# Minibinder swaps against a DUF7793 domain-containing protein

The target is a DUF7793 domain-containing protein from Flavobacteriaceae.

Target sequence: MNFLETNFAVMQLRENILFFRYKQIPQFDLSVAKQLVADRLRLQREQAYPVLCDMRQYNQPDLEARRYLAVQGSVLIRAVAYVIPPDTRNHVIYFFIRVDQPVGNANIFTHEQEALRYLKKYV

Starting binder: MGGYATLEEKIEFVEDLLRAIAEGDEEEIDRLLQYYYQVDAEASANPEAEKTELDEEFDEFVVSFAPLFYKEYDPEKMRRLAEEMLEKLRRLQ

Computed backbone of the complex, before any changes:
């Protein structure tokens, strides 16, 4: 299985890159965070991949969910390219990237093509 | 859009953080940390804001502090780290 769509995200593994897109999640609580991580790890078959993470519809999880993601959210992420809206003042997204799910090999883009170029060196 | 926090604003932030730690007020600790990152993001986007060595040291403090709250759940280390930072800031007044 290389494709998974839920109410919370669309995930696709292709060409050794995991494409992950957040949907809008009205109540992004601990159970949702656990399901997102579990689904991603299952799709990855417990192997590390570079991830293209589309955050353009992302909304902030509650505190318990954020604490879970801070510990478990970056498991088996080799590198991450975040695709964000062009509005640079969206602090919710920047807080997530820096605090909730810090990944050592990470970069931010407003265009998917630039994000893919960055990730290719980690395939 | 503003600049990096002044010395007085940094002191107030750490004092508020220590009060929240002592009271076990986790929602307030989270609010303070989110506020810091909002201010930092706005300052970083402002080409007229100059980042000083103290601003970098304070950023390093917050970067060290946040995992103690979000990942390790270690209030004793949180208190010690914040008290150390407050002492440093007060010596600069």
């Amino acid at each position: 299985m290389n494709f998974l769509e839920t109410n919370f995200a669309v995930m696709q593994l292709r060409e050794n890159i995991l494409f992950f897109r957040y949907k809008q999640i009205p109540q992004f609580d601990l159970s949702v965070a656990k399901q997102l991580v579990a689904d991603r790890l299952r799709l990855q078959r417990e192997q590390a991949y570079p991830v293209l993470c589309d955050m353009r519809q992302y909304n902030q999880p509650d505190l318990e969910a954020r604490r879970y993601l801070a510990v478990q959210g970056s498991v088996l992420i080799r590198a991450v390219a975040y695709v964000i809206p062009p509005d640079t003042r969206n602090h919710v997204i920047y807080f997530f990237i820096r605090v909730d799910q810090p990944v050592g090999n990470a970069n931010i883009f407003t265009h998917e093509q630039e994000a893919l170029r960055y990730l290719k060196k980690y395939v | 859009m503003g600049g990096y926090a002044t010395l007085e604003e940094k002191i107030e932030f750490v004092e508020d953080l220590l009060r929240a730690i002592a009271e076990g007020d986790e929602e307030e600790i989270d609010r303070l940390l989110q506020y810091y990152y909002q201010v930092d993001a706005e300052a970083s986007a402002n080409p007229e804001a100059e980042k000083t060595e103290l601003d970098e040291e304070f950023d390093e403090f917050v970067v060290s502090f946040a995992p103690l709250f979000y990942k390790e759940y270690d209030p004793e280390k949180m208190r010690r780290l914040a008290e150390e930072m407050l002492e440093k800031l007060r010596r600069l007044q």

All structures and binding outcomes here are predictions from a modelled interface, not measurements.

## Glu26Asp

Glu26Asp ranks lower than the starting design and is dropped. The shorter acid, in binder helix 2, keeps the salt bridge to target Arg67. Further along the helix, however, binder Gln34 loses contact with target Phe95, and binder Tyr37 with target Val99. Reaching the arginine with less side chain may shift the helix.

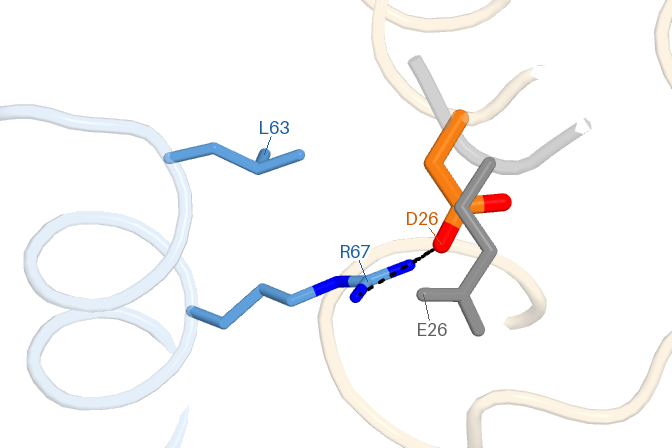
Glu26Asp, with the old side chain in gray, the new one in orange, and target Leu63 and Arg67 in blue. Dashes in these pictures mark polar contacts in a single prediction; the text counts only contacts that most of the models share.

## Glu26Asp/Tyr37Phe

With Glu26Asp/Tyr37Phe, predicted binding is improved, and this becomes the best design so far. Binder Asp26 still pairs with target Arg67. Phe37, also in helix 2, keeps the tyrosine's contacts with target Phe95, Arg98 and Val99 and adds Tyr94. Since Glu26Asp alone ranks lower, the gain points to Phe37, whose ring probably fits this largely nonpolar patch better without a hydroxyl.

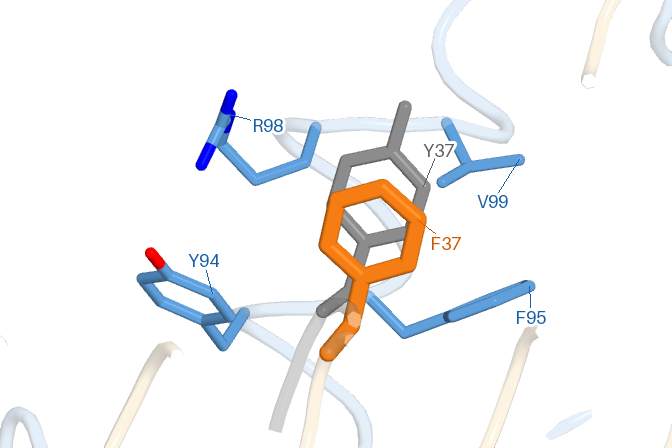
Tyr37Phe with target Tyr94, Phe95, Arg98 and Val99.

## Ala41Met

Ala41Met improves the modelled interface and is carried forward. Alanine at this helix 2 position reaches only target Tyr94, whereas methionine also lies against Arg89, Asn90 and His91. The long, flexible side chain seems to cover enough surface to outweigh a lost contact between binder Gln38 and target His91.

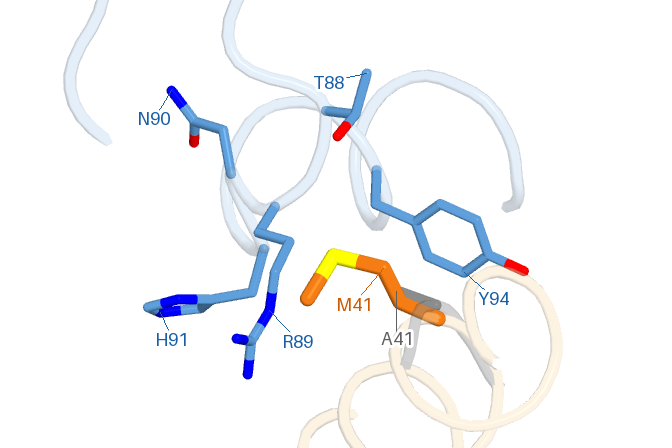
Ala41Met with target Thr88, Arg89, Asn90, His91 and Tyr94.

## Phe37Tyr/Gln38Arg

The Phe37Tyr/Gln38Arg mutant ranks lower than the best design so far. Binder Arg38 reaches target His91, where the glutamine has no steady contact. But the restored Tyr37 loses target Arg98, and binder Asp40 no longer rests against target Tyr94. The hydroxyl is a plausible cause, though the swaps are not separated here.

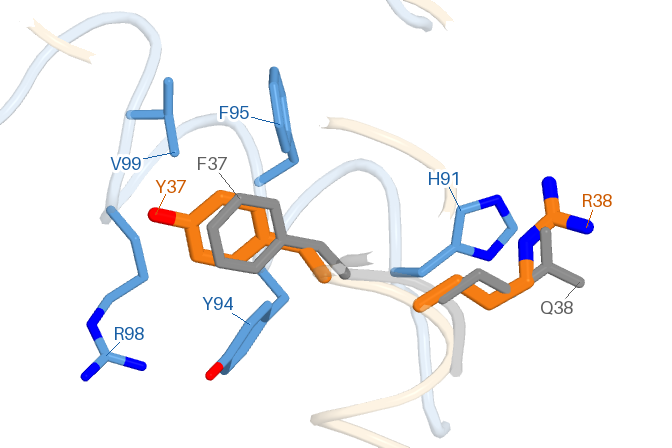
Phe37Tyr/Gln38Arg with target His91, Tyr94, Phe95, Arg98 and Val99.

## Phe37Tyr/Asp40Tyr

Phe37Tyr/Asp40Tyr reduces predicted binding. Asp40, in binder helix 2, touches and hydrogen-bonds to target Tyr94 and forms a salt bridge with Arg98; a neutral, bulky tyrosine there finds no lasting partner. Binder Tyr37 also loses target Tyr94 and Val99, and binder Met41 loses target Arg89. Either swap could account for the drop.

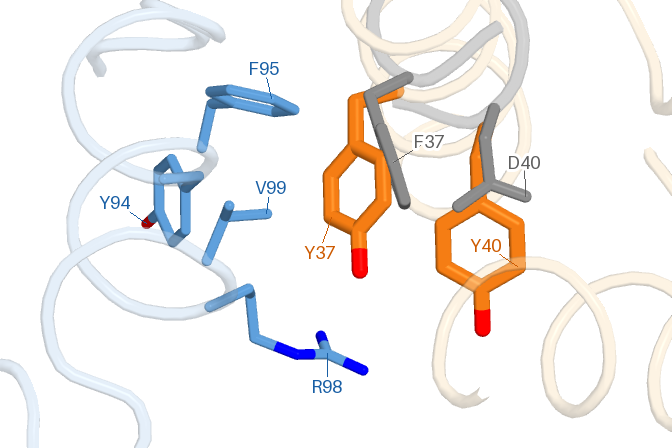
Phe37Tyr/Asp40Tyr with target Tyr94, Phe95, Arg98 and Val99.

## Phe37Tyr/Arg80Glu

With Phe37Tyr/Arg80Glu, the modelled interface deteriorates sharply. Binder residues 37 and 40 both lose their hold on target Tyr94 and Arg98, although binder Gln38 regains target His91. Position 80, in binder helix 4, has no steady target contact with either side chain. Its charge reversal may act indirectly, but its share of the loss is unknown.

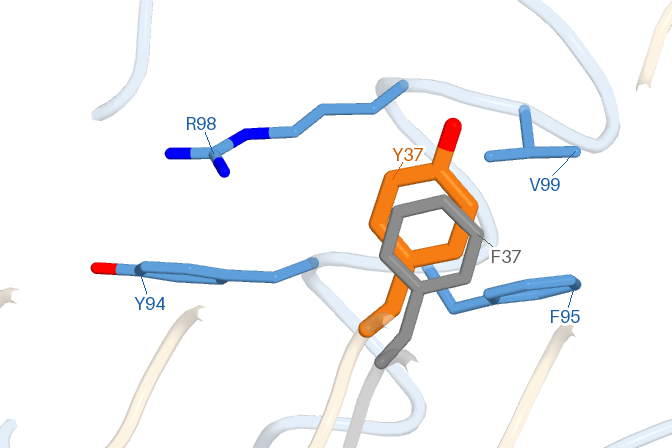
Phe37Tyr with target Tyr94, Phe95, Arg98 and Val99.

## Met41Leu

Met41Leu leaves predicted binding essentially unchanged, so methionine stays. Leucine keeps the contacts with target Arg89, His91 and Tyr94 and gives up only Asn90. A sizeable nonpolar side chain seems to be what matters here, whether straight or branched.

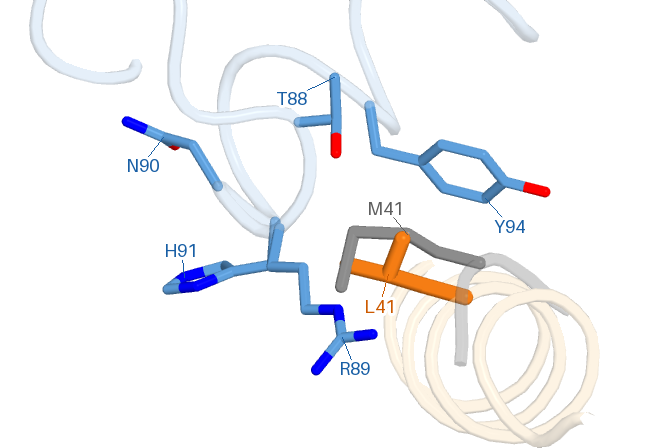
Met41Leu with target Thr88, Arg89, Asn90, His91 and Tyr94.

## Ala66Gly

Ala66Gly ranks about level with the best design so far and is not kept. The alanine, in binder helix 3, only grazes target Val99, and glycine makes no steady contact. The methyl group appears to contribute little.

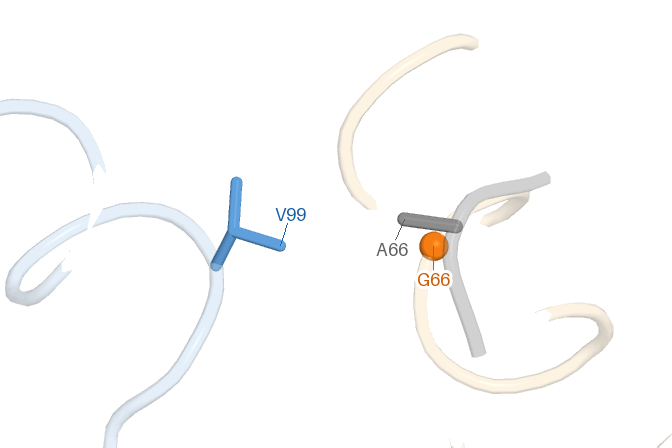
Ala66Gly with target Val99.

## Gln34Trp/Phe69Glu

The Gln34Trp/Phe69Glu mutant is far less likely to bind, by the model. Before the swaps, Gln34 in binder helix 2 hydrogen-bonds to target Gln60 and touches Phe95. Binder Phe69, in helix 3, lies against target Leu63 and Arg67, with a backbone hydrogen bond to the latter. The mutant cannot be placed reliably on the target, so its contacts are unknown. Tryptophan's bulk, glutamate's charge or both could be responsible.

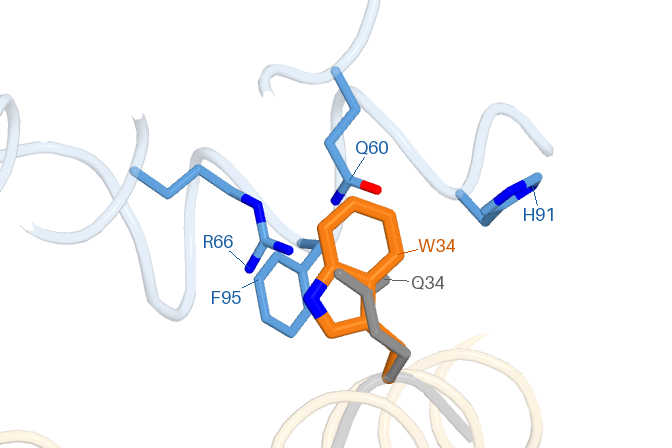
Gln34Trp laid onto the earlier design's pose, with target Gln60, Arg66, His91 and Phe95.

## Phe69Glu

Phe69Glu alone also ranks far lower, again without a dependable binding position. This swap is therefore enough for a large loss, which leaves the effect of Trp34 open. An acid might look like a partner for target Arg67, but it probably cannot replace a ring that covers both that side chain and target Leu63.

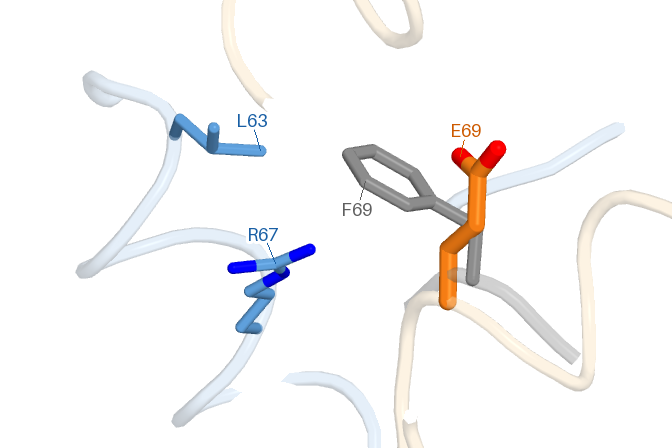
Phe69Glu laid onto the earlier design's pose, with target Leu63 and Arg67.

## Phe69Gln

Phe69Gln greatly reduces predicted binding. The backbone hydrogen bond to target Arg67 survives, but the ring's packing against Leu63 and Arg67 is gone, and binder Tyr73 also leaves Arg67. New contacts from binder Ala45 to target Arg89 and binder Ala66 to target Val99 do not compensate. With a neutral replacement also faring badly, the missing ring is a likelier explanation than charge alone.

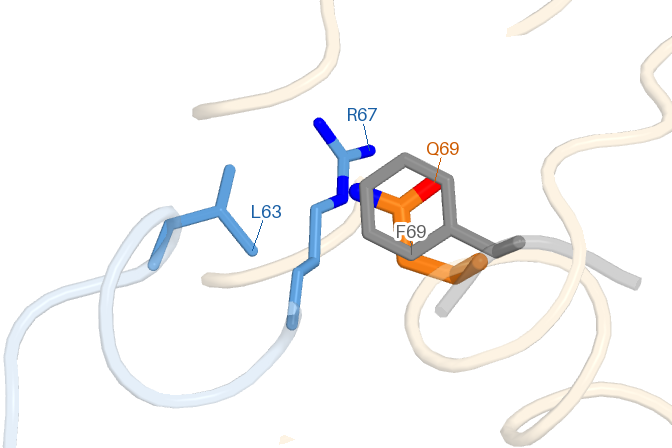
Phe69Gln with target Leu63 and Arg67.

## Glu27Tyr

Glu27Tyr ranks higher and joins Asp26, Phe37 and Met41 in the best design so far. The glutamate, in binder helix 2, only brushes target Leu63, while tyrosine settles against it. An aromatic face probably suits this nonpolar side chain better than a carboxylate does.

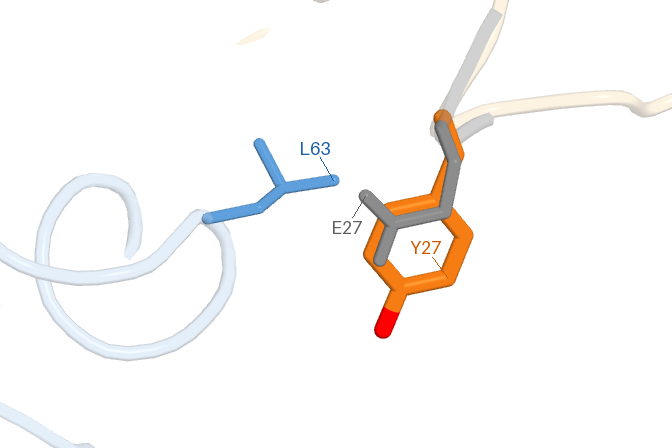
Glu27Tyr with target Leu63.

## Tyr70Ile/Lys71Arg

With Tyr70Ile/Lys71Arg, predicted binding is about the same, and neither helix 3 swap is kept. Binder Tyr70 contacts target Leu63, Phe95 and Val99; isoleucine meets target Arg66, Arg67 and Ala70 instead. Binder Lys71 rests on target Ala70, whereas arginine touches target Val103 and hydrogen-bonds to the Gln101 backbone. Binder Leu33 and Ala66 pick up target Phe95 and Val99, respectively, so the new contacts may offset the lost ones.

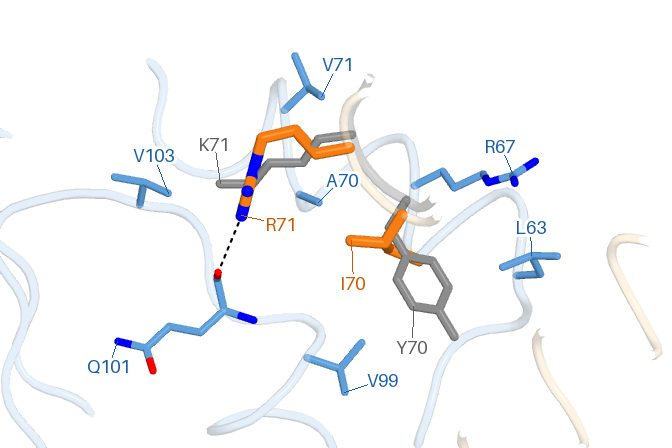
Tyr70Ile/Lys71Arg with target Leu63, Arg67, Ala70, Val71, Val99, Gln101 and Val103.

## Asp30Gln

Asp30Gln makes the design much less likely to bind, by the model. The aspartate, in binder helix 2, sits against target Leu63 and forms a salt bridge with Arg66. With glutamine, no trustworthy arrangement of the complex emerges. Loss of the charge pair is the likely cause, though the added length may also matter.

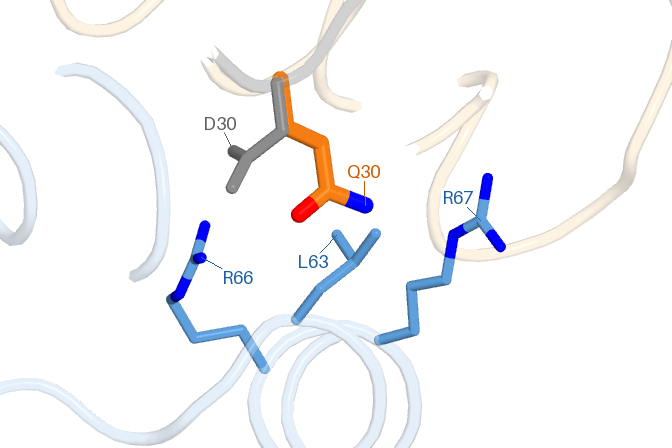
Asp30Gln laid onto the earlier design's pose, with target Leu63, Arg66 and Arg67.

## Lys71Val

Lys71Val ranks far lower than the best design so far. The new valine keeps the lysine's contact with target Ala70 and adds the target's own Val71, but binder Phe69 comes away from target Leu63. Valine's β-branched shape is poorly suited to helices and may disturb helix 3, though the contacts only partly explain so large a drop.

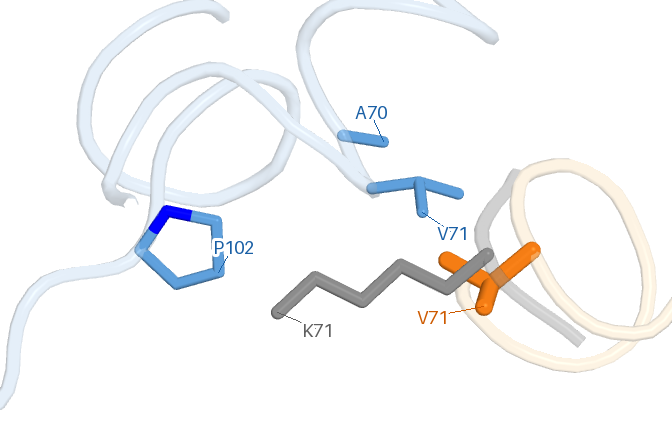
Binder Lys71Val with target Ala70, Val71 and Pro102.

## Tyr70Asp

With Tyr70Asp, the modelled interface deteriorates severely. The ring's contacts with target Leu63, Phe95 and Val99 vanish, and the new carboxylate sits near target Asp100. Lost nonpolar contact and charge repulsion probably both contribute, which fits the tolerance of isoleucine here when paired with binder Arg71.

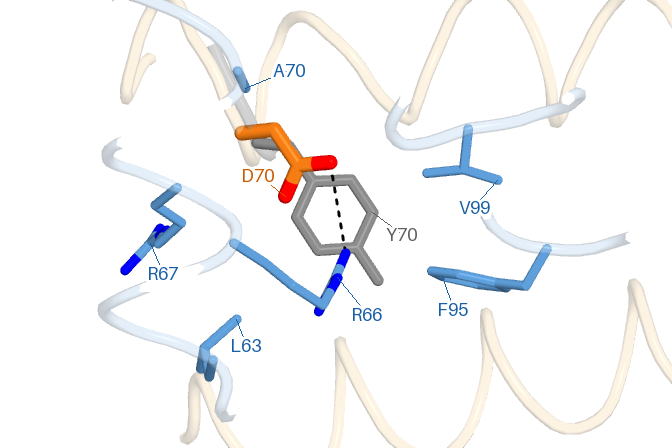
Binder Tyr70Asp with target Leu63, Arg66, Arg67, Ala70, Phe95 and Val99.

## Lys71Tyr

Lys71Tyr strongly reduces predicted binding. Tyrosine still touches target Ala70 and adds a hydrogen bond to the backbone of target Val99, so the contacts do not explain the result. Valine and tyrosine both remove a positive charge, while arginine, tolerated alongside binder Ile70, retains it. This position may need a long, flexible, basic side chain.

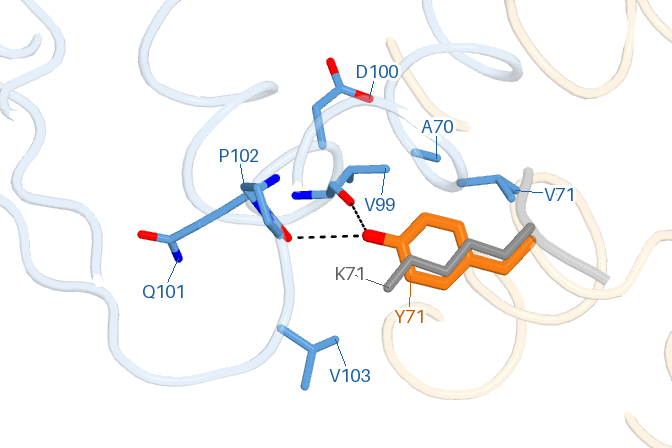
Binder Lys71Tyr with target Ala70, Val71 and Val99 through Val103.

## Asp40Glu/Asp59Pro

The Asp40Glu/Asp59Pro mutant ranks lower and is not kept. Binder Glu40 preserves the hydrogen bond to target Tyr94 and the salt bridge with Arg98. Pro59 removes binder Asp59's own salt bridge to that arginine and, lacking a backbone NH, may distort helix 3. Proline is the more plausible cause, but neither swap is tested alone.

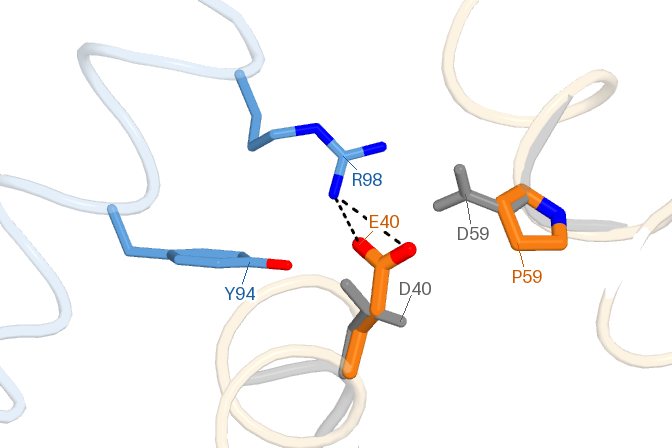
Asp40Glu/Asp59Pro with target Tyr94 and Arg98.

## Glu26Asp/Glu27Tyr/Tyr37Phe/Ala41Met

The best design overall carries Glu26Asp/Glu27Tyr/Tyr37Phe/Ala41Met. It ranks far higher than the start, and its interface is predicted with confidence.

Final binder: MGGYATLEEKIEFVEDLLRAIAEGDDYEIDRLLQYYFQVDMEASANPEAEKTELDEEFDEFVVSFAPLFYKEYDPEKMRRLAEEMLEKLRRLQ

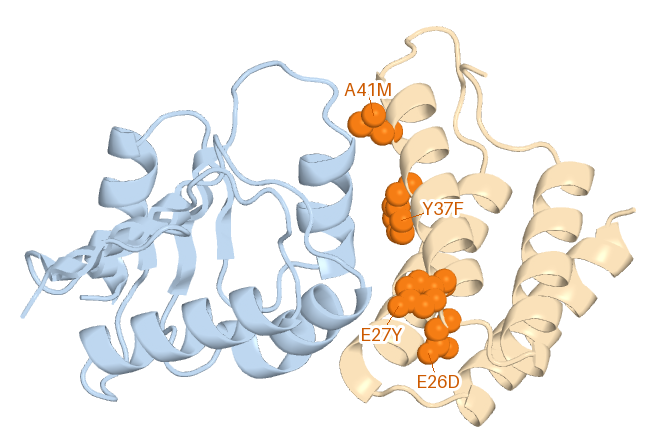
The final complex, with the target in pale blue, the binder in pale orange and the side chains that differ from the start as orange spheres.

## What this target wants from a binder

The predictions favor nonpolar cover, supplied by binder helices 2 and 3, over target Leu63 and the patch formed by Tyr94, Phe95 and Val99. On the binder, that means phenylalanine rather than tyrosine at 37, methionine or leucine at 41, tyrosine at 27 and phenylalanine at 69. Binder Tyr70 spans both areas, and isoleucine there is tolerated in combination with Arg71.

They also favor acids facing the target's arginines: binder Asp30 for Arg66, and binder Asp40 and Asp59 for Arg98. The evidence is clearest for Asp30, since the other two are changed only in double mutants. Either acid at binder position 26 pairs with target Arg67, and aspartate shows no benefit by itself. In the final model, binder Gln34 and Gln38 add hydrogen bonds to target His91, Gln34 also bonds to target Gln60, and binder Glu42 pairs with target Arg89. Binder position 71 appears to prefer a long, basic side chain.

By the model, the binder swaps to avoid are glutamate or glutamine at 69, aspartate at 70, glutamine at 30, and valine or tyrosine at 71. Trp34, Arg38, Tyr40, Pro59 and Glu80 appear only in lower-ranking double mutants, so their individual effects remain uncertain.